User: The target is the DUF7662 domain-containing protein from Alphaproteobacteria, and the binder is a nanobody.
Target sequence: MSKYDPLRRFLRRRGTKDVLLTFNEIERIIGGFLPKAAEAPGWWSNTQSPERNRIQSAAWLDAGYHAEPCKERERIRFRQNIDPK
Starting nanobody: QVQLVESGGGLVQAGGSLRLSCAASRRDSSIYAMAWFRQAPGKEREFVAKIDWSDGFTTYGDSVKGRFTISRDNAEYLVYLQMDSLKPEDTAVYYCAARATNRINPDAFPKLYWGQGTQVTVSS

Predicted complex (target, then binder):
């Protein structure tokens, strides 16, 4: 069970197209601090590869969202990852 | 920048109590949450308790709920950890941590800062 499972559950329950959360709000949801690595935009990447299996991105991707750091760096946008093809 | 200084660690018998303190000094940063973590030998650092500065909301790790209380001094960046009903498994180095915004570069992500730790030893 990942420390980010509460974020996955929160996003799945929310079900809206856009969810905007601050670092503090995310930290309240997970019940702790985000790691120092989260201070870099790359930590919020939506891609996973055989070389990189990120437990944090599994949480929002499994909930059906992509993460996007906002221009105001305190905030992360989670957008539903439903693209027409 | 944020500097954190822990104090109050020591040796205590099982069933006893200790109170830890953490004083933060800051320059060009605004602290919005402070927390305690602990690390026992051979184990990973474990979350203990967190307090949000704006509204005083508190969060506890499952292993310490009901025994530990985090609190703050409203007038200063001081946070306390009251540890009651101590057990030998609470033996660890206790670290203070703070999350703060960067006032020099407000577009930067909030940074995580750590103290150097204070030893708590609970004997049986």
């Amino acid at each position: 069970m990942s420390k980010y499972d509460p974020l996955r559950r929160f996003l799945r329950r929310r079900g809206t197209k856009d969810v905007l959360l601050t670092f503090n709000e995310i930290e309240r949801i997970i019940g702790g601090f985000l790691p120092k690595a989260a201070e870099a935009p790359g930590w919020w990447s939506n891609t996973q590869s055989p070389e990189r299996n990120r437990i944090q991105s599994a949480a929002w991707l499994d909930a059906g969202y992509h993460a996007e750091p906002c221009k105001e760096r305190e905030r992360i946008r989670f957008r539903q990852n439903i693209d027409p093809k | 920048q944020v500097q954190l200084v822990e104090s109050g660690g020591g040796l205590v018998q099982a069933g006893g109590s200790l109170r830890l303190s953490c004083a933060a000094s800051r320059r060009d940063s605004s602290i919005y949450a402070m927390a305690w973590f602990r690390q026992a030998p051979g184990k990973e650092r474990e979350f203990v308790a967190k307090i949000d500065w704006s509204d005083g909301f508190t969060t506890y790790g499952d292993s310490v709920k009901g025994r530990f209380t985090i609190s703050r001094d409203n007038a200063e960046y001081l946070v306390y950890l009251q540890m009651d009903s101590l057990k030998p498994e609470d033996t660890a180095v206790y670290y203070c941590a703070a999350r703060a915004t960067n006032r020099i570069n407000p577009d930067a992500f909030p940074k995580l800062y750590w103290g150097q730790g204070t030893q708590v030893t609970v004997s049986s």
Every structure and every outcome discussed here is computed by a prediction model; none has been measured in a laboratory. To begin, characterise the effect of F57D + A108M on binding to the target.

Reply: Counting sequentially along each chain as shown, the binder's F57 lies in CDR2 and packs on the target's R28, while A108 in CDR3 only grazes the target's R73. Predicted binding improves, and plainly. D57 still rests on R28, and M108 reaches lightly to R73 and E74. Elsewhere, the binder's Y32 gains a hydrogen bond to E27, and P106 gains a backbone-to-backbone one with R73. An acidic residue probably suits the positive R28 better than a ring does, though the pair can't be separated here. Both changes join the template.

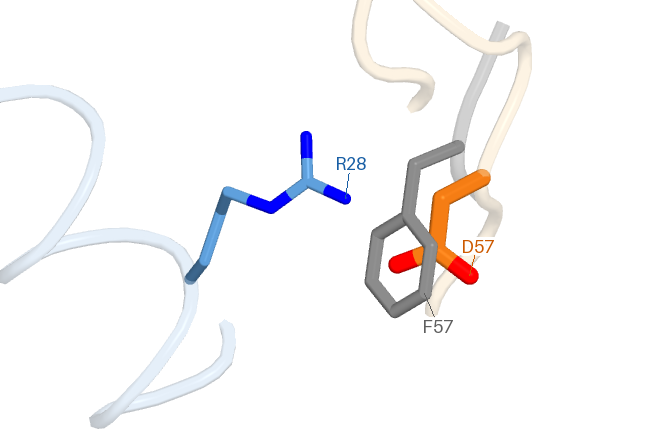
F57D in close-up, with the old side chain in gray, the new one in orange and the target's R28 in blue. In every panel, a dashed line is a polar contact in that particular model; the discussion ignores those that don't recur across predictions.

User: Does A98N give this binder better affinity for the target than the template has?

Reply: A98 is a CDR3 residue that lightly brushes the target's F33. No, the predicted affinity is far poorer, and the template stays as it was. The model doesn't settle on a confident placement for N98, so there are no new contacts to read. A likely reason is that asparagine is larger and more polar than alanine, a poor match for a spot beside a phenylalanine.

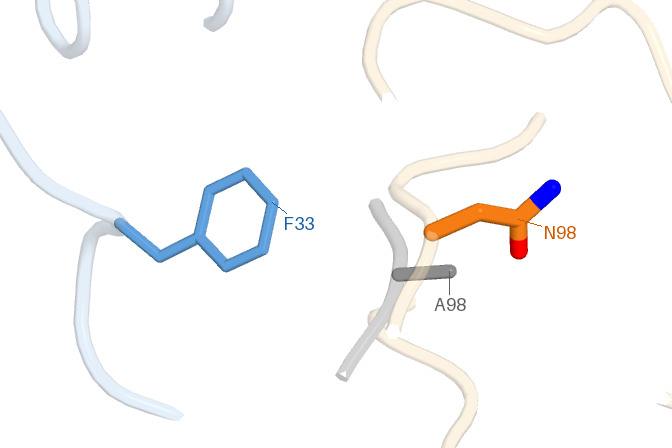
A98N in close-up, with the target's F33.

User: True or false: F109H would boost the binder's affinity for the target.

Reply: F109, in CDR3, packs on a broad set of target residues: F23, E39, A40, P41, W44, P69 and R73. False; predicted affinity goes down, by a large margin, and F109 is kept. H109 has no reliable position in the model. Histidine does have a ring, but a smaller and more polar one, which probably fills this largely nonpolar pocket less well.

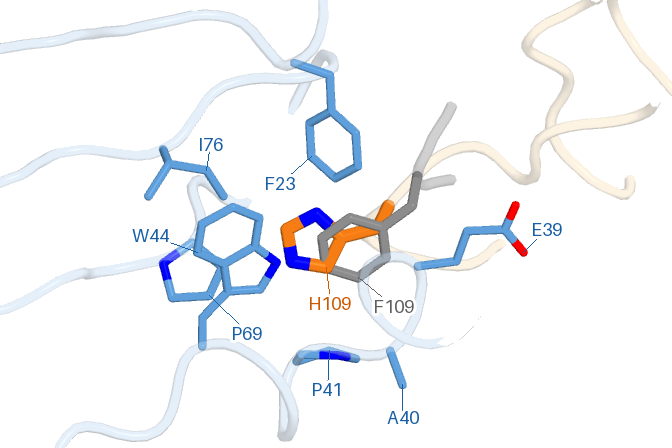
F109H in close-up, with the target's F23, E39, A40, P41, W44, P69 and I76.

User: Does the D52Q + D55W variant lose affinity for the target?

Reply: Both aspartates are in CDR2 and form salt bridges with the target's R28; D52 also packs on R28 and hydrogen-bonds to N24. Yes, much affinity is lost in the prediction, so neither change is kept. Q52 holds on to N24 and still packs on R28, but W55 hardly meets R28. The binder's K50 picks up hydrogen bonds to the backbone of E27 and G32, while Y32 loses its bond to E27. Removing two negative charges facing an arginine is the likely cost, and the trial can't say which matters more.

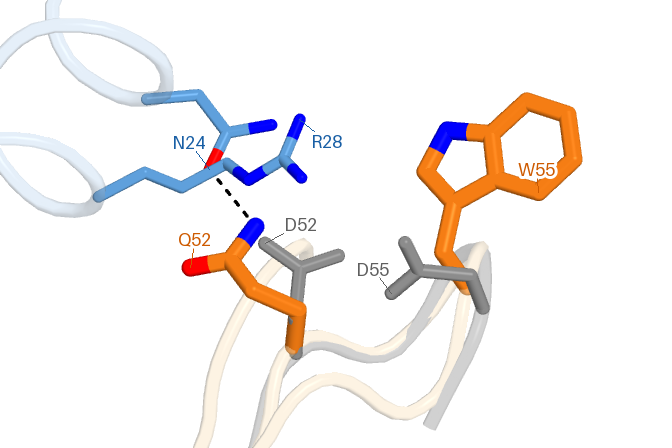
D52Q + D55W in close-up, with the target's N24 and R28.

User: True or false: the K50L + D107Y variant would outperform the template in binding the target.

Reply: K50, in CDR2, packs on the target's G32 and F33. D107, in CDR3, sits at the edge of K71, E72 and R73. False, it is predicted to underperform badly, and the template is unchanged. Neither new side chain is placed with confidence, so the contacts don't explain the drop or divide it between the two changes.

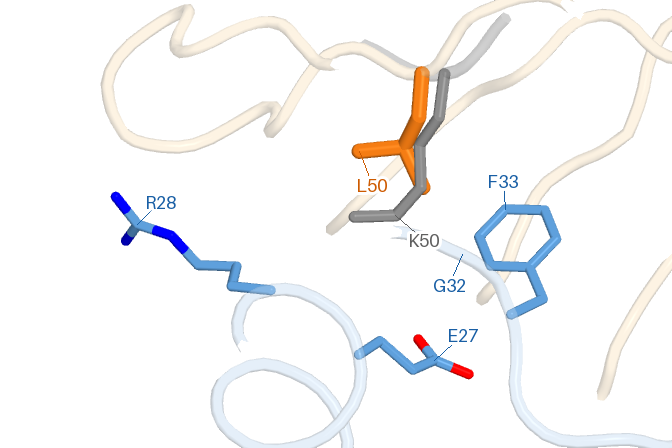
K50L in close-up, with the target's E27, R28, G32 and F33.

User: After D52W + A97F, how well does this binder bind?

Reply: D52 pairs with the target's R28 and hydrogen-bonds to N24, while A97, in CDR3, packs its small side chain on F33. Probably far less well than before, so both original residues remain. The model gives no dependable position for W52 or F97. Tryptophan can't replace the negative charge opposite R28, which may be part of the loss; how much A97F adds is unknown.

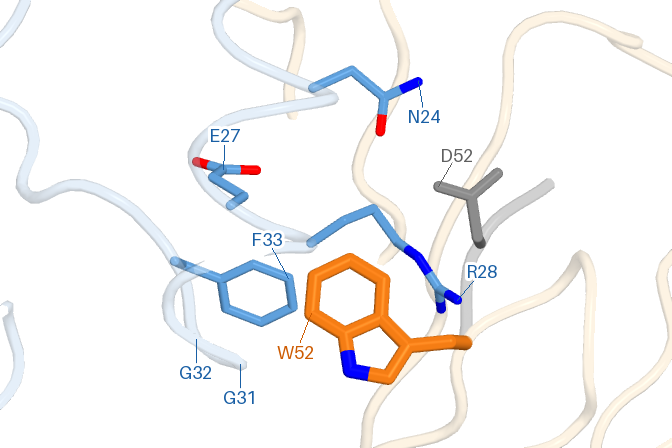
D52W in close-up, with the target's N24, E27, R28, G31, G32 and F33.

User: Characterise the effect of F109E + L112F on binding to the target.

Reply: F109 fills the pocket lined by the target's F23, A40, P41, W44 and P69, and also touches E39 and R73. L112, also in CDR3, packs on F33, and its backbone hydrogen-bonds to E39. Predicted binding suffers severely, and the template stands. Both new residues lack a trustworthy pose. A charged glutamate is an unlikely tenant for a mostly nonpolar pocket, but L112F may contribute too.

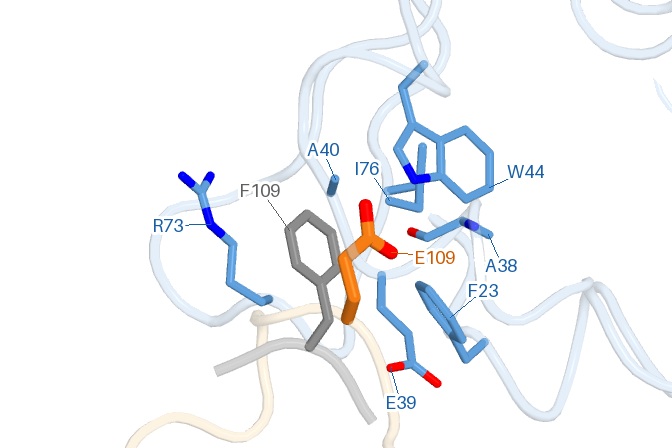
F109E, laid onto the earlier design's pose, with the target's F23, A38, E39, A40, W44, R73 and I76.

User: Does K111H give this binder better affinity for the target than the template has?

Reply: K111, in CDR3, packs on the target's E39 but also sits near K36, which carries the same charge. No, affinity is predicted to be much poorer, and K111 stays. H111 isn't confidently placed. Histidine is mostly neutral at physiological pH, so it probably partners the acidic E39 less well, and easing the repulsion from K36 doesn't appear to make up for that.

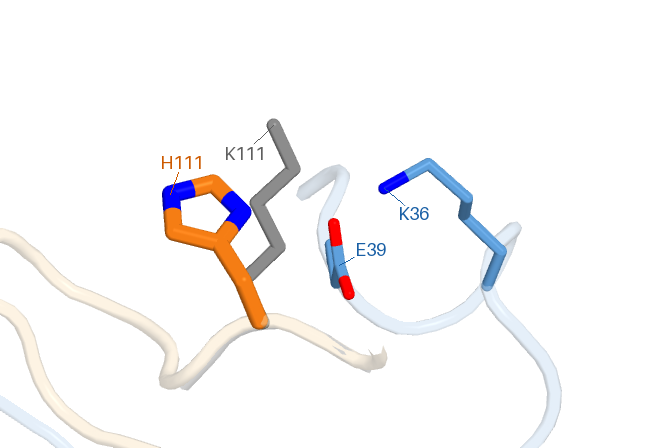
K111H in close-up, with the target's K36 and E39.

User: True or false: M108A + F109L would boost the binder's affinity for the target.

Reply: M108 skims the target's R73 and E74, and F109 is the broadly packed ring described earlier. False; predicted affinity falls sharply, and neither change is adopted. A108 still grazes R73, but L109 keeps only F23 and E39 from the wide set that F109 covers. The backbone bond between the binder's P106 and R73 goes as well. Leucine is nonpolar but smaller than phenylalanine, so it probably leaves the pocket underfilled.

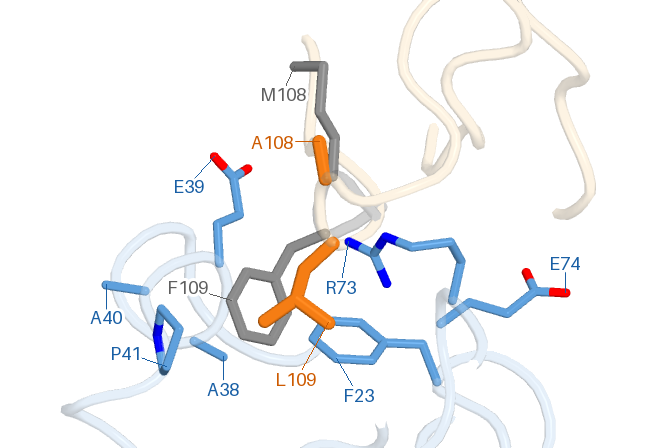
M108A + F109L in close-up, with the target's F23, A38, E39, A40, P41, R73 and E74.

User: Does the R99N variant lose affinity for the target?

Reply: R99, in CDR3, forms salt bridges with the target's E27 and E39, packs on F23, E27 and F33, and uses its side chain to hydrogen-bond to the backbone of L34. Yes, a great deal of affinity is lost in the prediction, and R99 is retained. N99 has no confident position. Asparagine is shorter and uncharged, so it can't form salt bridges with the two glutamates, which is the likely reason.

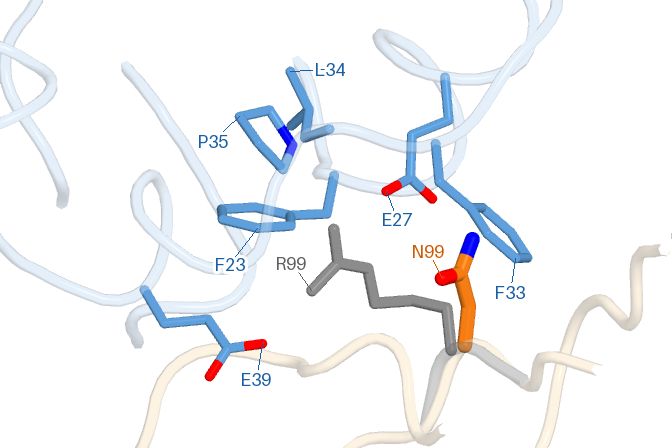
R99N, laid onto the earlier design's pose, with the target's F23, E27, F33, L34, P35 and E39.

User: True or false: the D107F variant would outperform the template in binding the target.

Reply: D107 makes only light contact with the target's K71, E72 and R73. False, it is predicted to underperform, by a clear but not extreme margin, so D107 stays. F107 actually packs on K71, and the binder's K111 moves out of its close approach to K36. More contact doesn't help here, perhaps because a large nonpolar ring is poorly suited to a strongly charged patch.

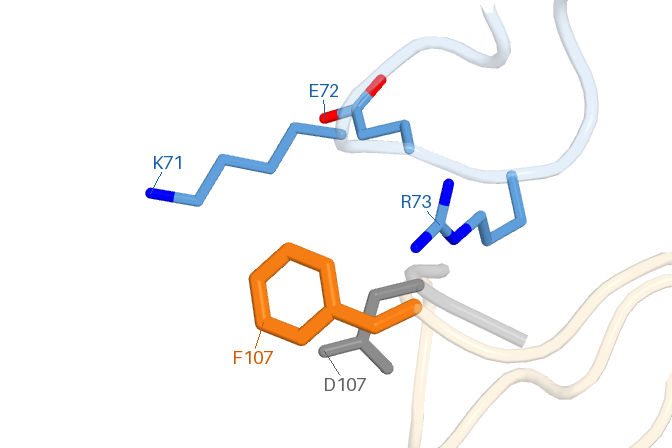
D107F in close-up, with the target's K71, E72 and R73.

User: After F109D, how well does this binder bind?

Reply: F109 still holds its packing across the target's F23, E39, A40, P41, W44, P69 and R73. Probably far less well than before, and the template keeps its phenylalanine. D109 isn't placed reliably. Aspartate is small and charged, so it likely offers this pocket neither the bulk nor the nonpolar surface of the ring.

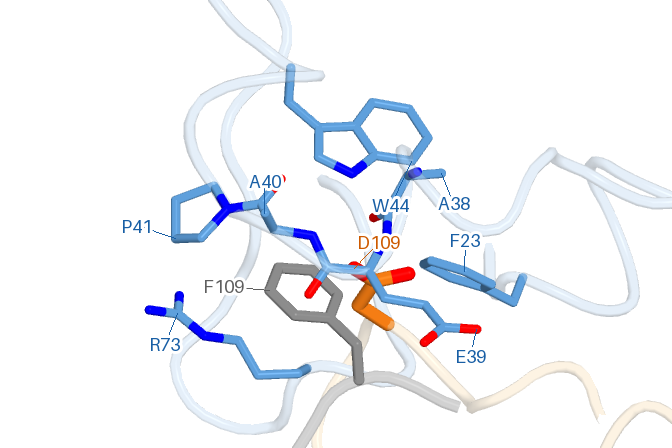
F109D, laid onto the earlier design's pose, with the target's F23, A38, E39, A40, P41, W44 and R73.

User: Characterise the effect of D107A + M108A on binding to the target.

Reply: D107 lightly touches the target's K71, E72 and R73, and M108 does the same with R73 and E74. Predicted binding improves plainly, and both changes enter the template, which returns position 108 to its starting alanine. A107 still brushes K71 and R73, and A108 brushes R73. The contacts only shrink, so they don't explain the gain, nor do they show which change brings it.

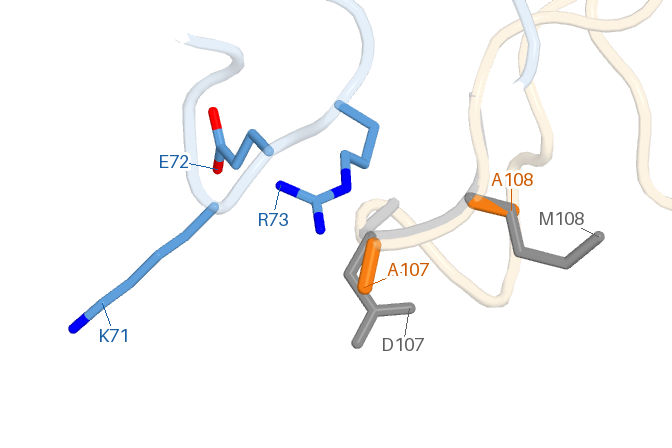
D107A + M108A in close-up, with the target's K71, E72 and R73.

User: Does Y32G give this binder better affinity for the target than the template has?

Reply: Y32, in CDR1, packs on the target's F23 and N24 and hydrogen-bonds to E27. Yes, the predicted affinity is plainly better, and G32 joins the template. Glycine has no side chain and merely grazes N24. On contacts alone this should be a loss, so the model's preference is left unexplained.

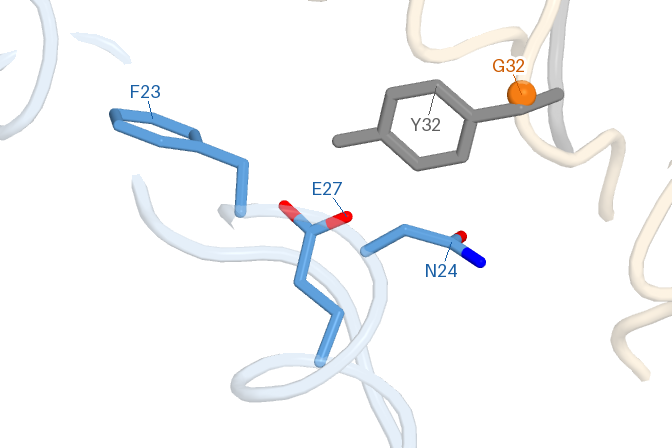
Y32G in close-up, with the target's F23, N24 and E27.

User: True or false: D28N + F109L would boost the binder's affinity for the target.

Reply: D28, in CDR1, has no steady contact with the target, while F109 packs on F23, E39, A40, P41, P69 and R73. False; predicted affinity drops steeply, and the template doesn't change. N28 stays out of contact too. L109 keeps F23, E39 and P69 but loses the rest, and P106 again loses its backbone bond with R73. The smaller side chain at 109 is the likelier cause, though D28N isn't tested alone.

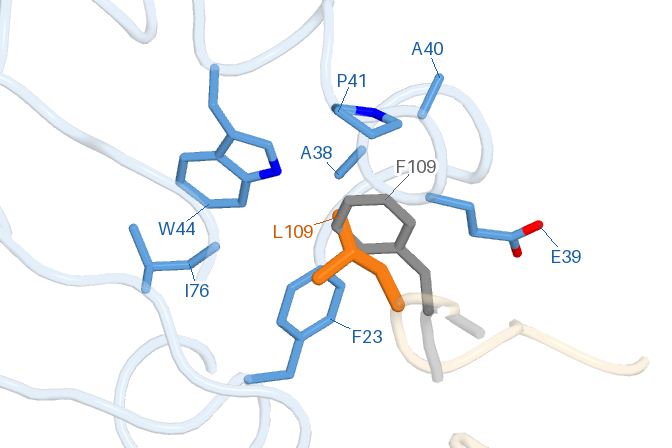
F109L in close-up, with the target's F23, A38, E39, A40, P41, W44 and I76.

User: Does the D52Q + T59H variant lose affinity for the target?

Reply: D52 forms a salt bridge with the target's R28, packs on it and hydrogen-bonds to N24; T59, also in CDR2, packs on G31. No, affinity is predicted to be about the same, so the template is left alone. Q52 gives up the salt bridge but keeps the hydrogen bond and the packing, H59 still packs on G31, and D57 no longer packs on R28. The contacts Q52 retains may offset the lost charge.

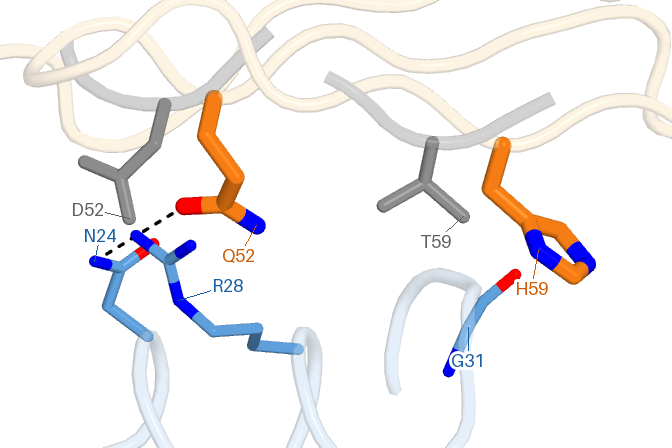
D52Q + T59H in close-up, with the target's N24, R28 and G31.

User: Which design is the overall best, then?

Reply: The template carrying Y32G, F57D and D107A, which is predicted to bind far better than the starting nanobody.
Final nanobody: QVQLVESGGGLVQAGGSLRLSCAASRRDSSIGAMAWFRQAPGKEREFVAKIDWSDGDTTYGDSVKGRFTISRDNAEYLVYLQMDSLKPEDTAVYYCAARATNRINPAAFPKLYWGQGTQVTVSS

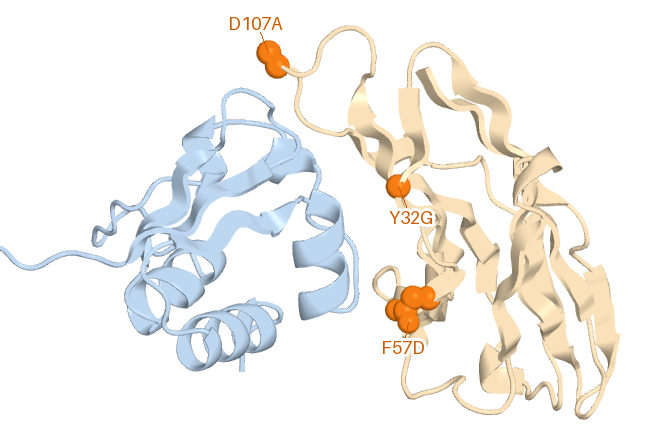
The whole final complex, with the target in pale blue, the binder in pale orange and the side chains that differ from the start as orange spheres.

User: What does this target want from a binder?

Reply: The predictions favor a large, nonpolar aromatic at 109, packed among F23, A40, P41 and P69. Histidine and aspartate each fail there alone, and leucine and glutamate fail in pairs. They also favor positive charge facing the target's glutamates: R99 between E27 and E39, and K111 against E39. Neither asparagine at 99 nor histidine at 111 is an adequate substitute.

Around R28, they favor acidic CDR2 residues at 52, 55 and 57. The charge at 52 may be dispensable, since D52Q is neutral alongside T59H, yet D52Q with D55W is far worse. That points to D55 without proving it.

Against F33, the final design sets A33, A35, F37, K50, A97 and L112. Small residues look safest at 97 and 98, though only A98N is tested alone. K50 and L112 are best left in place, with the caveat that their replacements are only tried in pairs.

At 107, avoid bulky aromatics beside K71 and R73; alanine is favored, though it arrives together with M108A. At 32, glycine beats tyrosine despite making fewer contacts, a reminder that counting contacts doesn't always foretell the predicted outcome.